# A nanobody against a HicB-like antitoxin

The target is a HicB-like antitoxin domain-containing protein from Secundilactobacillus. Its site combines a strand surface with an adjoining helical face, and the binder is a 125-residue nanobody. All structures and binding outcomes here are model predictions, and experiments could show something different.

Target sequence: MAQRLVYPAIFDPTVMINRVQITVPDVPGVKVMGTTNEQAAQKAAEAVGKELVKSNDELPVPSTPGELKTKPGQTVSFIVLDLDEYRK

Starting nanobody: QVQLVESGGGSVQAGGSLRLSCAASGKPLSKYVVGWFRQAPGKEREGVAALLPSIGITYYADSVKGRFTVSLDNAKNTVYLQMNSLKPEDTALYYCAASKNTVFIGLIPEAYDYWGQGTQVTVSA

Here is the predicted structure of the unmutated complex.
């Protein structure tokens, strides 16, 4: 069974025109930029996966979306990843 | 291609319940992110709930948390929105939507590729 993980992420289209910035508060250091929500989300999943496979410890516990603080124009969605895709 | 048809809308008094259905043909909804959206007269379309059935993850707007529940019946290829404790402000045209992109689950209308025609829900005081 694939190890599917979800983490809430902040989508910010206000940083740069025609771009979406994504941060993942539960996985510090993940900040990515994409040209669409889909591209940015894929980059975020890759960054989260690469970061999480470095540790043998327990994975970060995902926050609930309501716990994330957002500014006007930002939205929250879950990022979905398969952690096994980053293990080699 | 997936085709989506909503049903189950109607009129109900405040405090009542309704169950909306979104029947799909063409492709199994278990492989999509499925969302419910609504639009009241004079307002922008807003997200209500989303479901990724393959991993059982749901996401609800704060305004409906604890009152609405989204689920999938795989055998009927149908997603349901159970709406309890209805309020007049829930009055809207409700849309079912689906997205092939399963990398994120949220209430961003632009992320959804397929849309139903909508079903009207009217909640009287």
């Amino acid at each position: 069974m694939a190890q599917r993980l979800v983490y809430p992420a902040i989508f910010d289209p206000t940083v740069m025109i025609n771009r979406v910035q994504i941060t993942v508060p539960d996985v510090p250091g993940v900040k990515v930029m994409g040209t669409t929500n889909e591209q940015a989300a894929q980059k975020a999943a890759e960054a989260v996966g690469k970061e999480l496979v470095k540790s043998n410890d327990e994975l970060p516990v995902p926050s609930t979306p309501g716990e994330l603080k957002t500014k006007p124009g930002q939205t929250v969605s879950f990022i979905v990843l398969d952690l096994d895709e980053y293990r080699k | 291609q997936v085709q989506l048809v909503e049903s189950g809308g109607g009129s109900v008094q405040a405090g009542g319940s309704l169950r909306l259905s979104c029947a799909a043909s063409g492709k199994p909804l278990s492989k999509y992110v499925v969302g419910w959206f609504r639009q009241a007269p004079g307002k922008e379309r807003e997200g209500v709930a989303a479901l990724l059935p393959s991993i059982g993850i749901t996401y609800y707007a704060d305004s409906v948390k604890g009152r609405f529940t989204v689920s999938l019946d795989n055998a009927k290829n149908t997603v349901y929105l159970q709406m309890n404790s209805l309020k007049p402000e829930d009055t809207a045209l409700y849309y079912c939507a689906a997205s092939k992109n399963t990398v994120f689950i949220g209430l961003i209308p632009e992320a959804y590729d397929y849309w139903g025609q909508g079903t009207q829900v009217t909640v009287s005081a």

Numbering is sequential along each chain and follows no antibody scheme. In the starting model, the binder's CDR3 loop runs alongside a target strand, making backbone hydrogen bonds to Phe78 and Val80, and reaches across to target Phe11 and the helix bearing Asn37, Glu38, Ala41 and Gln42. CDR2 covers target Arg4, Val6, Pro65, Val76, Phe78 and Val80. Each design is made from the baseline, the best sequence so far, and compared with it.

## The strand edge around target Val80

Benchmarked against the baseline, Val103→Ala ranks far lower for predicted binding. The binder's Val103, in CDR3, rests against target Ala41 and Gln42 while its backbone hydrogen-bonds to target Val80. With alanine, the model cannot place the binder reliably. Valine's branched side chain favors an extended backbone and fills more space, so it probably supports both the strand pairing and the helix contact.

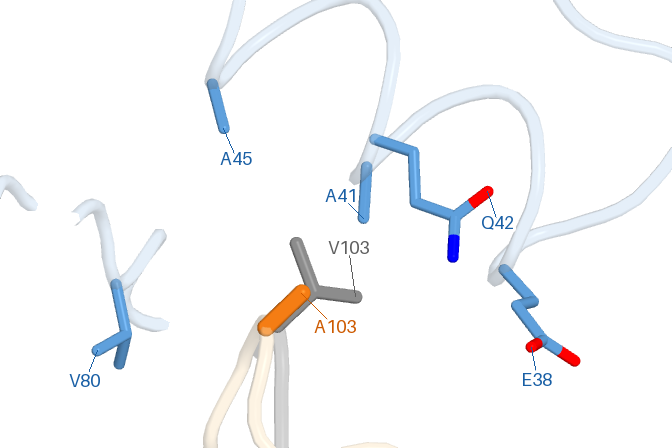
Binder Val103→Ala near target Ala41, Gln42 and Val80, with the old side chain gray, the new one orange and target residues blue. Dashes in these pictures mark polar contacts in a single prediction; the discussion ignores those that don't recur across predictions.

With Ile55→Val and Ile105→Leu in place, the binder is expected to bind far worse. Ile55 in CDR2 lies against target Arg4 and Val80, while Ile105 in CDR3 pairs its backbone with target Phe78 and contacts Phe78 and Val80. No dependable binding arrangement emerges. Shortening one isoleucine and moving the other's branch point may loosen the fit around Val80, though their effects cannot be separated.

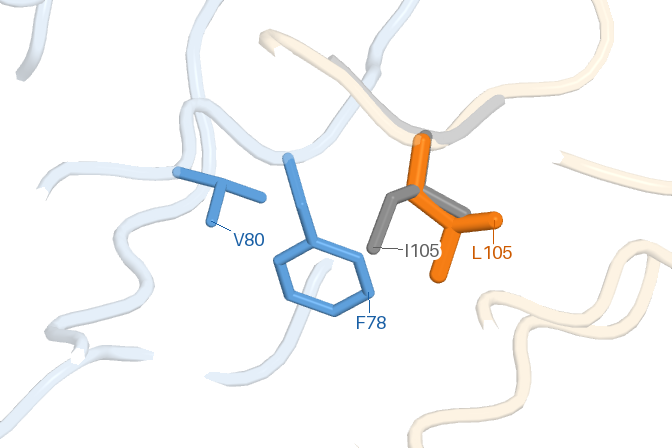
Binder Ile105→Leu beside target Phe78 and Val80.

Against the baseline, Thr102→Leu with Val103→Pro loses heavily on predicted affinity. The binder's Thr102 only grazes target Val80, whereas Val103 pairs with its backbone, and the mutant's placement is uncertain. Proline lacks an amide hydrogen and restricts the backbone, making it a likely obstacle to strand pairing, although Leu102 may also contribute.

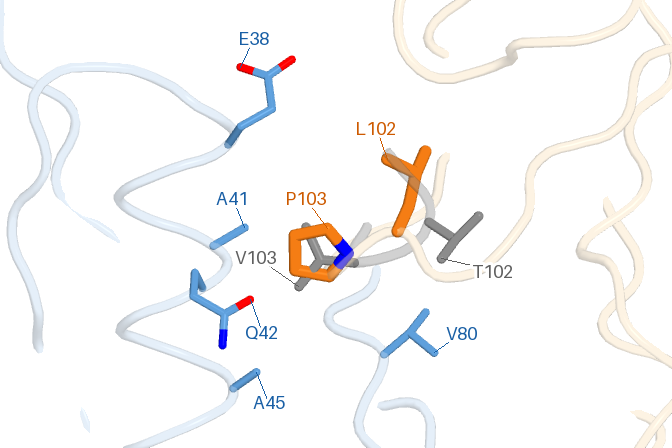
Binder Thr102→Leu and Val103→Pro near target Ala41, Gln42 and Val80.

## The surface around target Phe78 and Phe11

In the computational screen, Ile57→His with Tyr59→His is predicted to strengthen binding greatly, and the pair enters the baseline. In CDR2, His57 keeps isoleucine's contacts with target Val6 and Phe78. His59 retains tyrosine's Phe78 and Pro65 contacts and its hydrogen bond to the target Val76 backbone, but no longer nestles against Val76. Binder Asn101 also loses its hydrogen bond to target Glu38. Compact, polar rings may suit this surface, but the contacts do not explain the gain or assign it to either histidine.

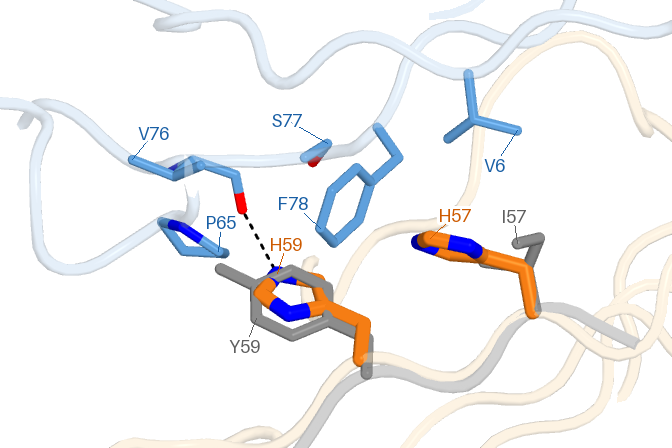
Binder Ile57→His and Tyr59→His with target Val6, Pro65, Val76 and Phe78.

Next to the baseline, the Phe104→Leu variant is predicted to bind about equally well, and is not kept. In CDR3, Phe104 sits among target Phe11, Asn37, Ala41 and Ile79. Leucine gives up Ile79 but holds the rest, and binder Ile108 gains contact with Asn37. This hollow seems to accept a hydrophobic side chain with or without a ring.

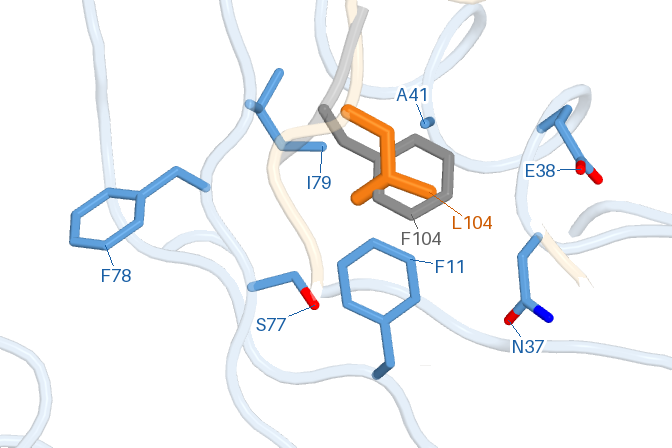
Binder Phe104→Leu among target Phe11, Asn37, Ala41 and Ile79.

## CDR2 and CDR3 across the target's strands

The design carrying Thr102→Ile and Ile105→Val ranks far below the baseline for predicted binding. Binder residue 102 stays peripheral, brushing target Val80 and no longer Arg4. Val105 preserves the backbone bond to target Phe78 but loses isoleucine's close fit against Phe78 and Val80. This suggests that strand pairing needs side-chain support, though Ile102's share is unknown.

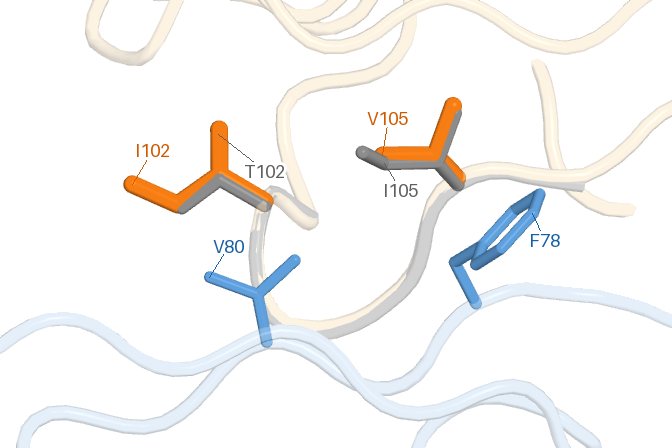
Binder Thr102→Ile and Ile105→Val near target Phe78 and Val80.

With Ile55→Leu and Leu107→Phe, the modelled binder holds the target far less well. Leu55 still meets target Arg4 but loses Val80, while Phe107 in CDR3, like the leucine before it, only skims target Ser77. Binder His59 loses its bond to target Val76, and binder Ile108 picks up target Asn37. Leucine may be the wrong shape to reach Val80, and the added ring finds no substantial contact to compensate.

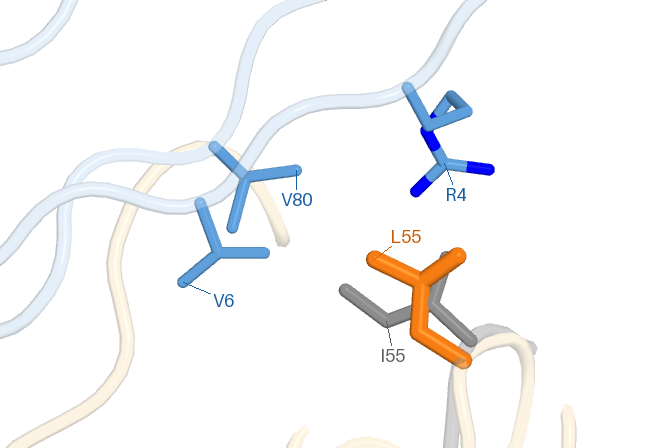
Binder Ile55→Leu near target Arg4, Val6 and Val80.

Against the baseline, His57→Phe with Phe104→Leu roughly ties on predicted affinity, and neither is adopted. Phe57 covers target Val6 and Phe78 as histidine does, and Leu104 again gives up target Ile79 as binder Ile108 gains Asn37. The binder also loses Leu52's contact with Val80, Ile105's side-chain contact with Phe78 and His59's bond to Val76, so such losses are not always costly. Since Leu104 alone is neutral, either ring appears acceptable at 57.

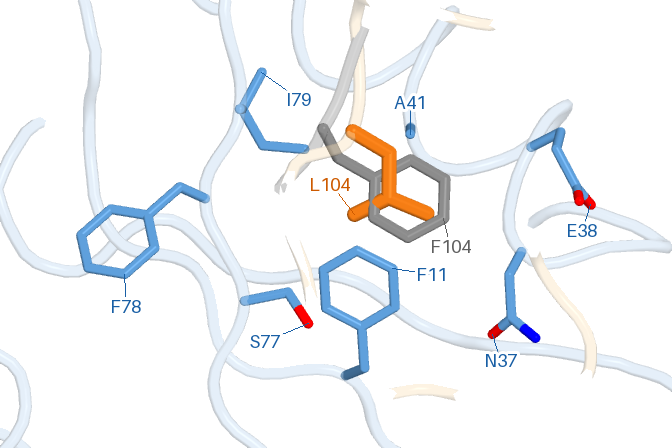
Binder Phe104→Leu with target Phe11, Asn37, Ala41 and Ile79.

Leu52→Val with Gly106→Val is predicted to weaken binding severely. In the baseline, CDR2's Leu52 leans on target Val80 and CDR3's Gly106 lies just within reach of target Ser77. The mutant has no trustworthy docked position. A shorter residue 52 could fall short of Val80, or a branched residue 106 could crowd the loop.

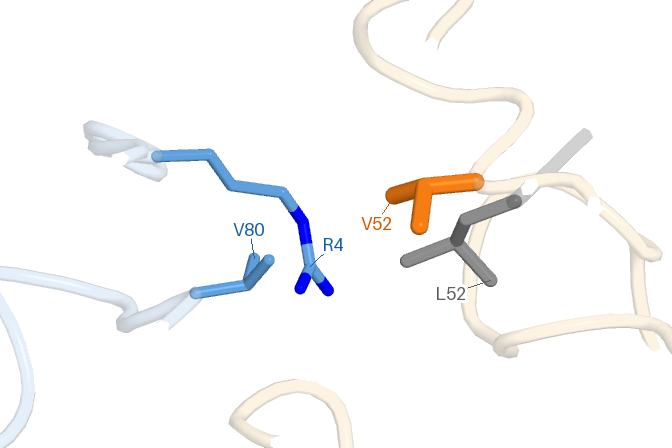
Binder Leu52→Val near target Arg4 and Val80.

Next to the baseline, the variant with Ser54→Thr and Ile55→Leu binds far worse in the model. Binder residue 54 is marginal to target Arg4 as either serine or threonine. Leu55 again keeps Arg4 and loses target Val80. Seeing the same loss with a different partner mutation strengthens the suspicion that isoleucine's shape matters, without isolating it.

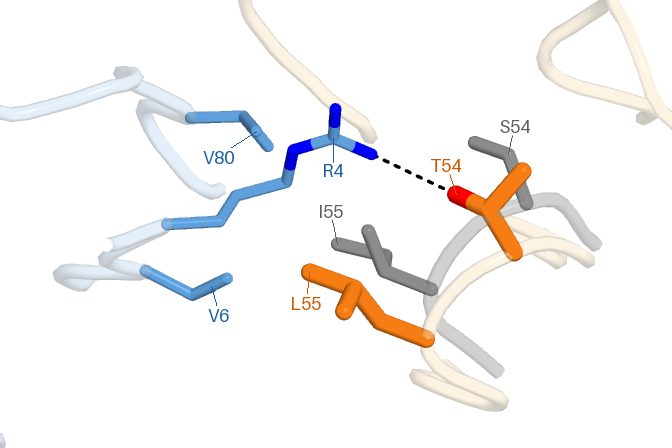
Binder Ser54→Thr and Ile55→Leu near target Arg4, Val6 and Val80.

Benchmarked against the baseline, Ile55→Ala with His57→Ile ranks far lower for computed binding. The model no longer settles on a complex, so the new contacts are unknown. Alanine removes most of the binder side chain spanning target Arg4 and Val80, while Ile57 restores the starting residue over target Val6 and Phe78. Both changes could plausibly cost binding.

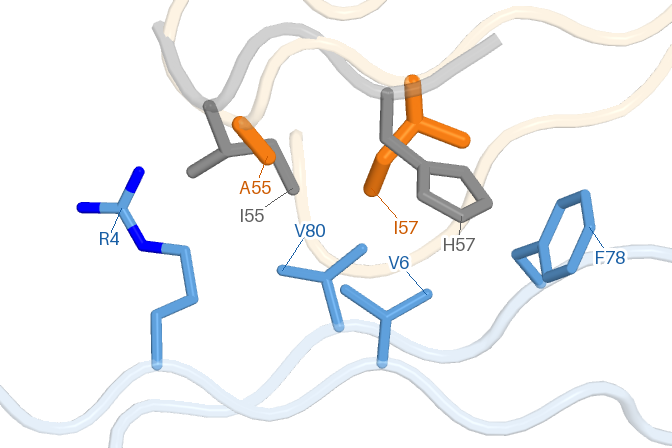
Binder Ile55→Ala and His57→Ile with target Arg4, Val6, Phe78 and Val80.

## CDR3 between target Ser77 and the helix

With Asn101→Asp and Ile105→Leu in place, predicted binding is far worse. The binder's Asn101 lies against target Glu38, so aspartate would bring like charges together. Leu105 meanwhile reshapes the side chain over target Phe78 and Val80. The resulting complex is too uncertain to distinguish repulsion from poor fit.

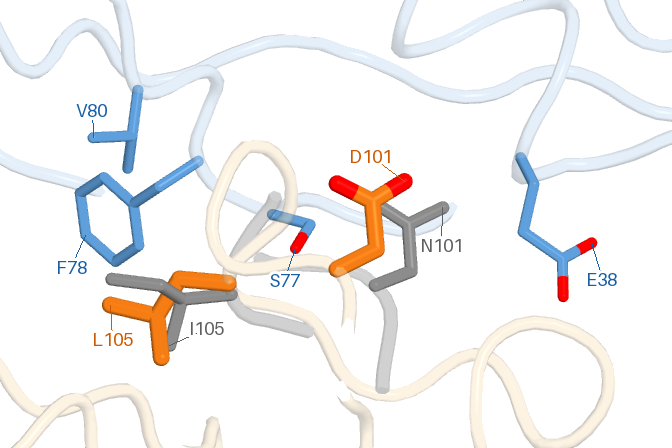
Binder Asn101→Asp and Ile105→Leu near target Glu38, Phe78 and Val80.

Against the baseline, Gly106→Ser wins on predicted affinity and is carried forward. Where the binder's glycine hardly reaches target Ser77, serine forms a hydrogen bond with it. Binder Phe104 trades target Ile79 for Glu38, and binder Ile108 leaves target Phe11. The new bond is the likeliest source of the gain, with a small polar residue suiting a polar neighbor.

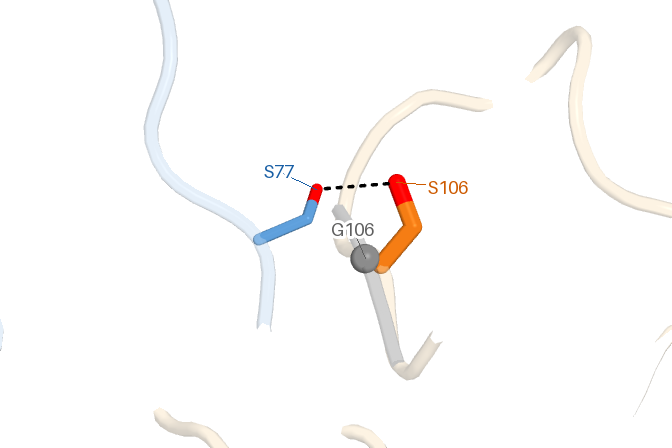
Binder Gly106→Ser beside target Ser77.

In the screen, Phe104→Leu with Ala111→Val is predicted to strengthen binding, and both join the baseline. Leu104 keeps target Phe11, Asn37 and Ala41 but releases Glu38. Further along CDR3, Ala111 has no consistent target contact, whereas valine settles against Asn37 and Glu38, whose side chains include nonpolar carbons. Leu104's earlier neutrality points toward Val111, but that comparison predates Ser106, and the two mutations may cooperate.

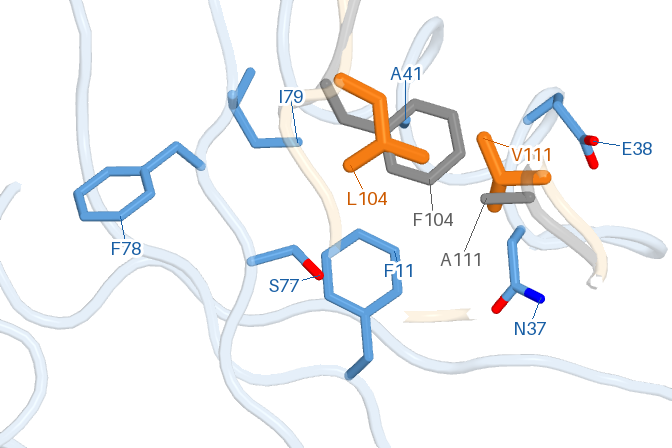
Binder Phe104→Leu and Ala111→Val with target Phe11, Asn37, Glu38 and Ala41.

Next to the baseline, the variant with Ile108→His and Val111→Tyr is expected to bind far worse. His108 leaves target Asn37 to contact and hydrogen-bond with target Thr75, and Tyr111 retains only a glancing touch on target Glu38. Binder Asn101 and Glu110 gain hydrogen bonds to Glu38 and Asn37, respectively, but binder Leu104 shifts from Asn37 toward Ser77 and Ile55 loses Val80. The added polar bonds apparently cannot replace the snug fit against the helix.

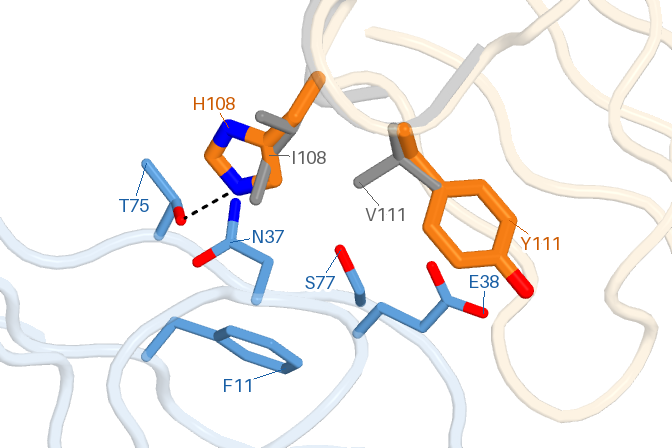
Binder Ile108→His and Val111→Tyr near target Asn37, Glu38 and Thr75.

Benchmarked against the baseline, Leu104→Tyr ranks far lower for predicted binding. Tyrosine keeps target Phe11, Asn37 and Ala41 and adds Glu38, while binder Asn101 regains its bond to Glu38, so the contacts alone do not explain the drop. Because phenylalanine is tolerated in earlier baselines, the hydroxyl may be poorly accommodated in this largely hydrophobic hollow, or a ring may fit less well with Val111 present.

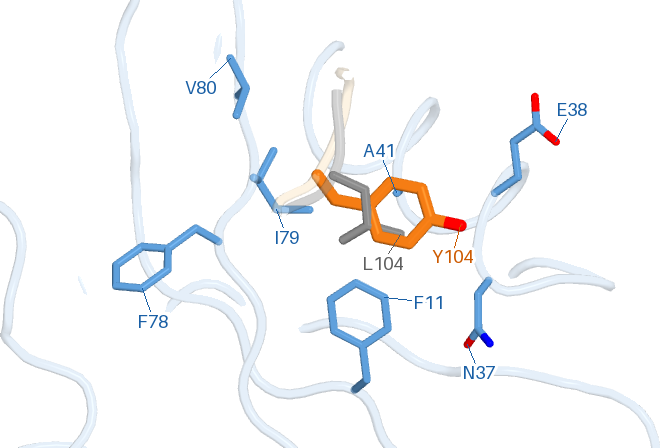
Binder Leu104→Tyr among target Phe11, Asn37, Glu38 and Ala41.

With Leu107→Ile in place, the binder is predicted to bind the target worse. Both binder side chains make only faint contact with target Ser77, leaving the decline unexplained at the interface. Branching closer to the backbone might alter the shape of CDR3.

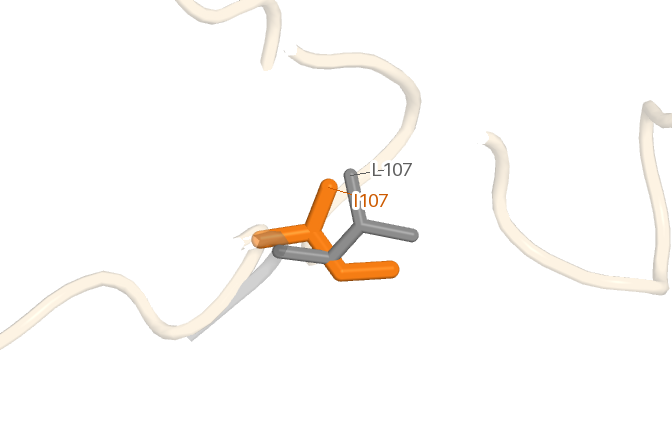
Binder Leu107→Ile, with no target residue close enough to be drawn.

## The complex and its preferences

The best design overall carries Ile57→His, Tyr59→His, Phe104→Leu, Gly106→Ser and Ala111→Val. It ranks far above the start for predicted binding, and its interface is modelled with confidence.

Final nanobody: QVQLVESGGGSVQAGGSLRLSCAASGKPLSKYVVGWFRQAPGKEREGVAALLPSIGHTHYADSVKGRFTVSLDNAKNTVYLQMNSLKPEDTALYYCAASKNTVLISLIPEVYDYWGQGTQVTVSA

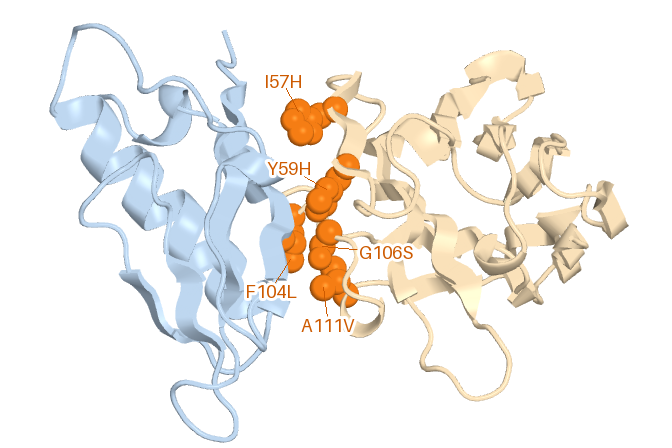
The whole final complex, with the target pale blue, the binder pale orange and side chains that differ from the start as orange spheres.

The predictions favor a CDR3 that pairs with the target's strand edge through binder Val103 and Ile105, with binder Leu52 and Ile55 closing around target Val80. These hydrophobic residues appear to need both the right size and the right shape. Every design altering one is predicted to bind far worse, although only Val103→Ala is tested alone.

Over target Val6 and Phe78, the models favor histidines at binder positions 57 and 59 as a pair, with phenylalanine apparently acceptable at 57. They favor a small hydrogen-bonding serine at 106 opposite target Ser77, and leucine or phenylalanine at 104 beside target Phe11. Against the target helix, neutral Asn101 and aliphatic Ile108 and Val111 complete the preferred surface.

The clearest substitutions to avoid on predicted binding are alanine at 103, tyrosine at 104 and, less severely, isoleucine at 107. Paired mutations also caution against proline at 103, an acidic residue facing target Glu38, and polar rings at 108 and 111. The predictions favor hydrogen bonds that are added while the close hydrophobic fit stays intact.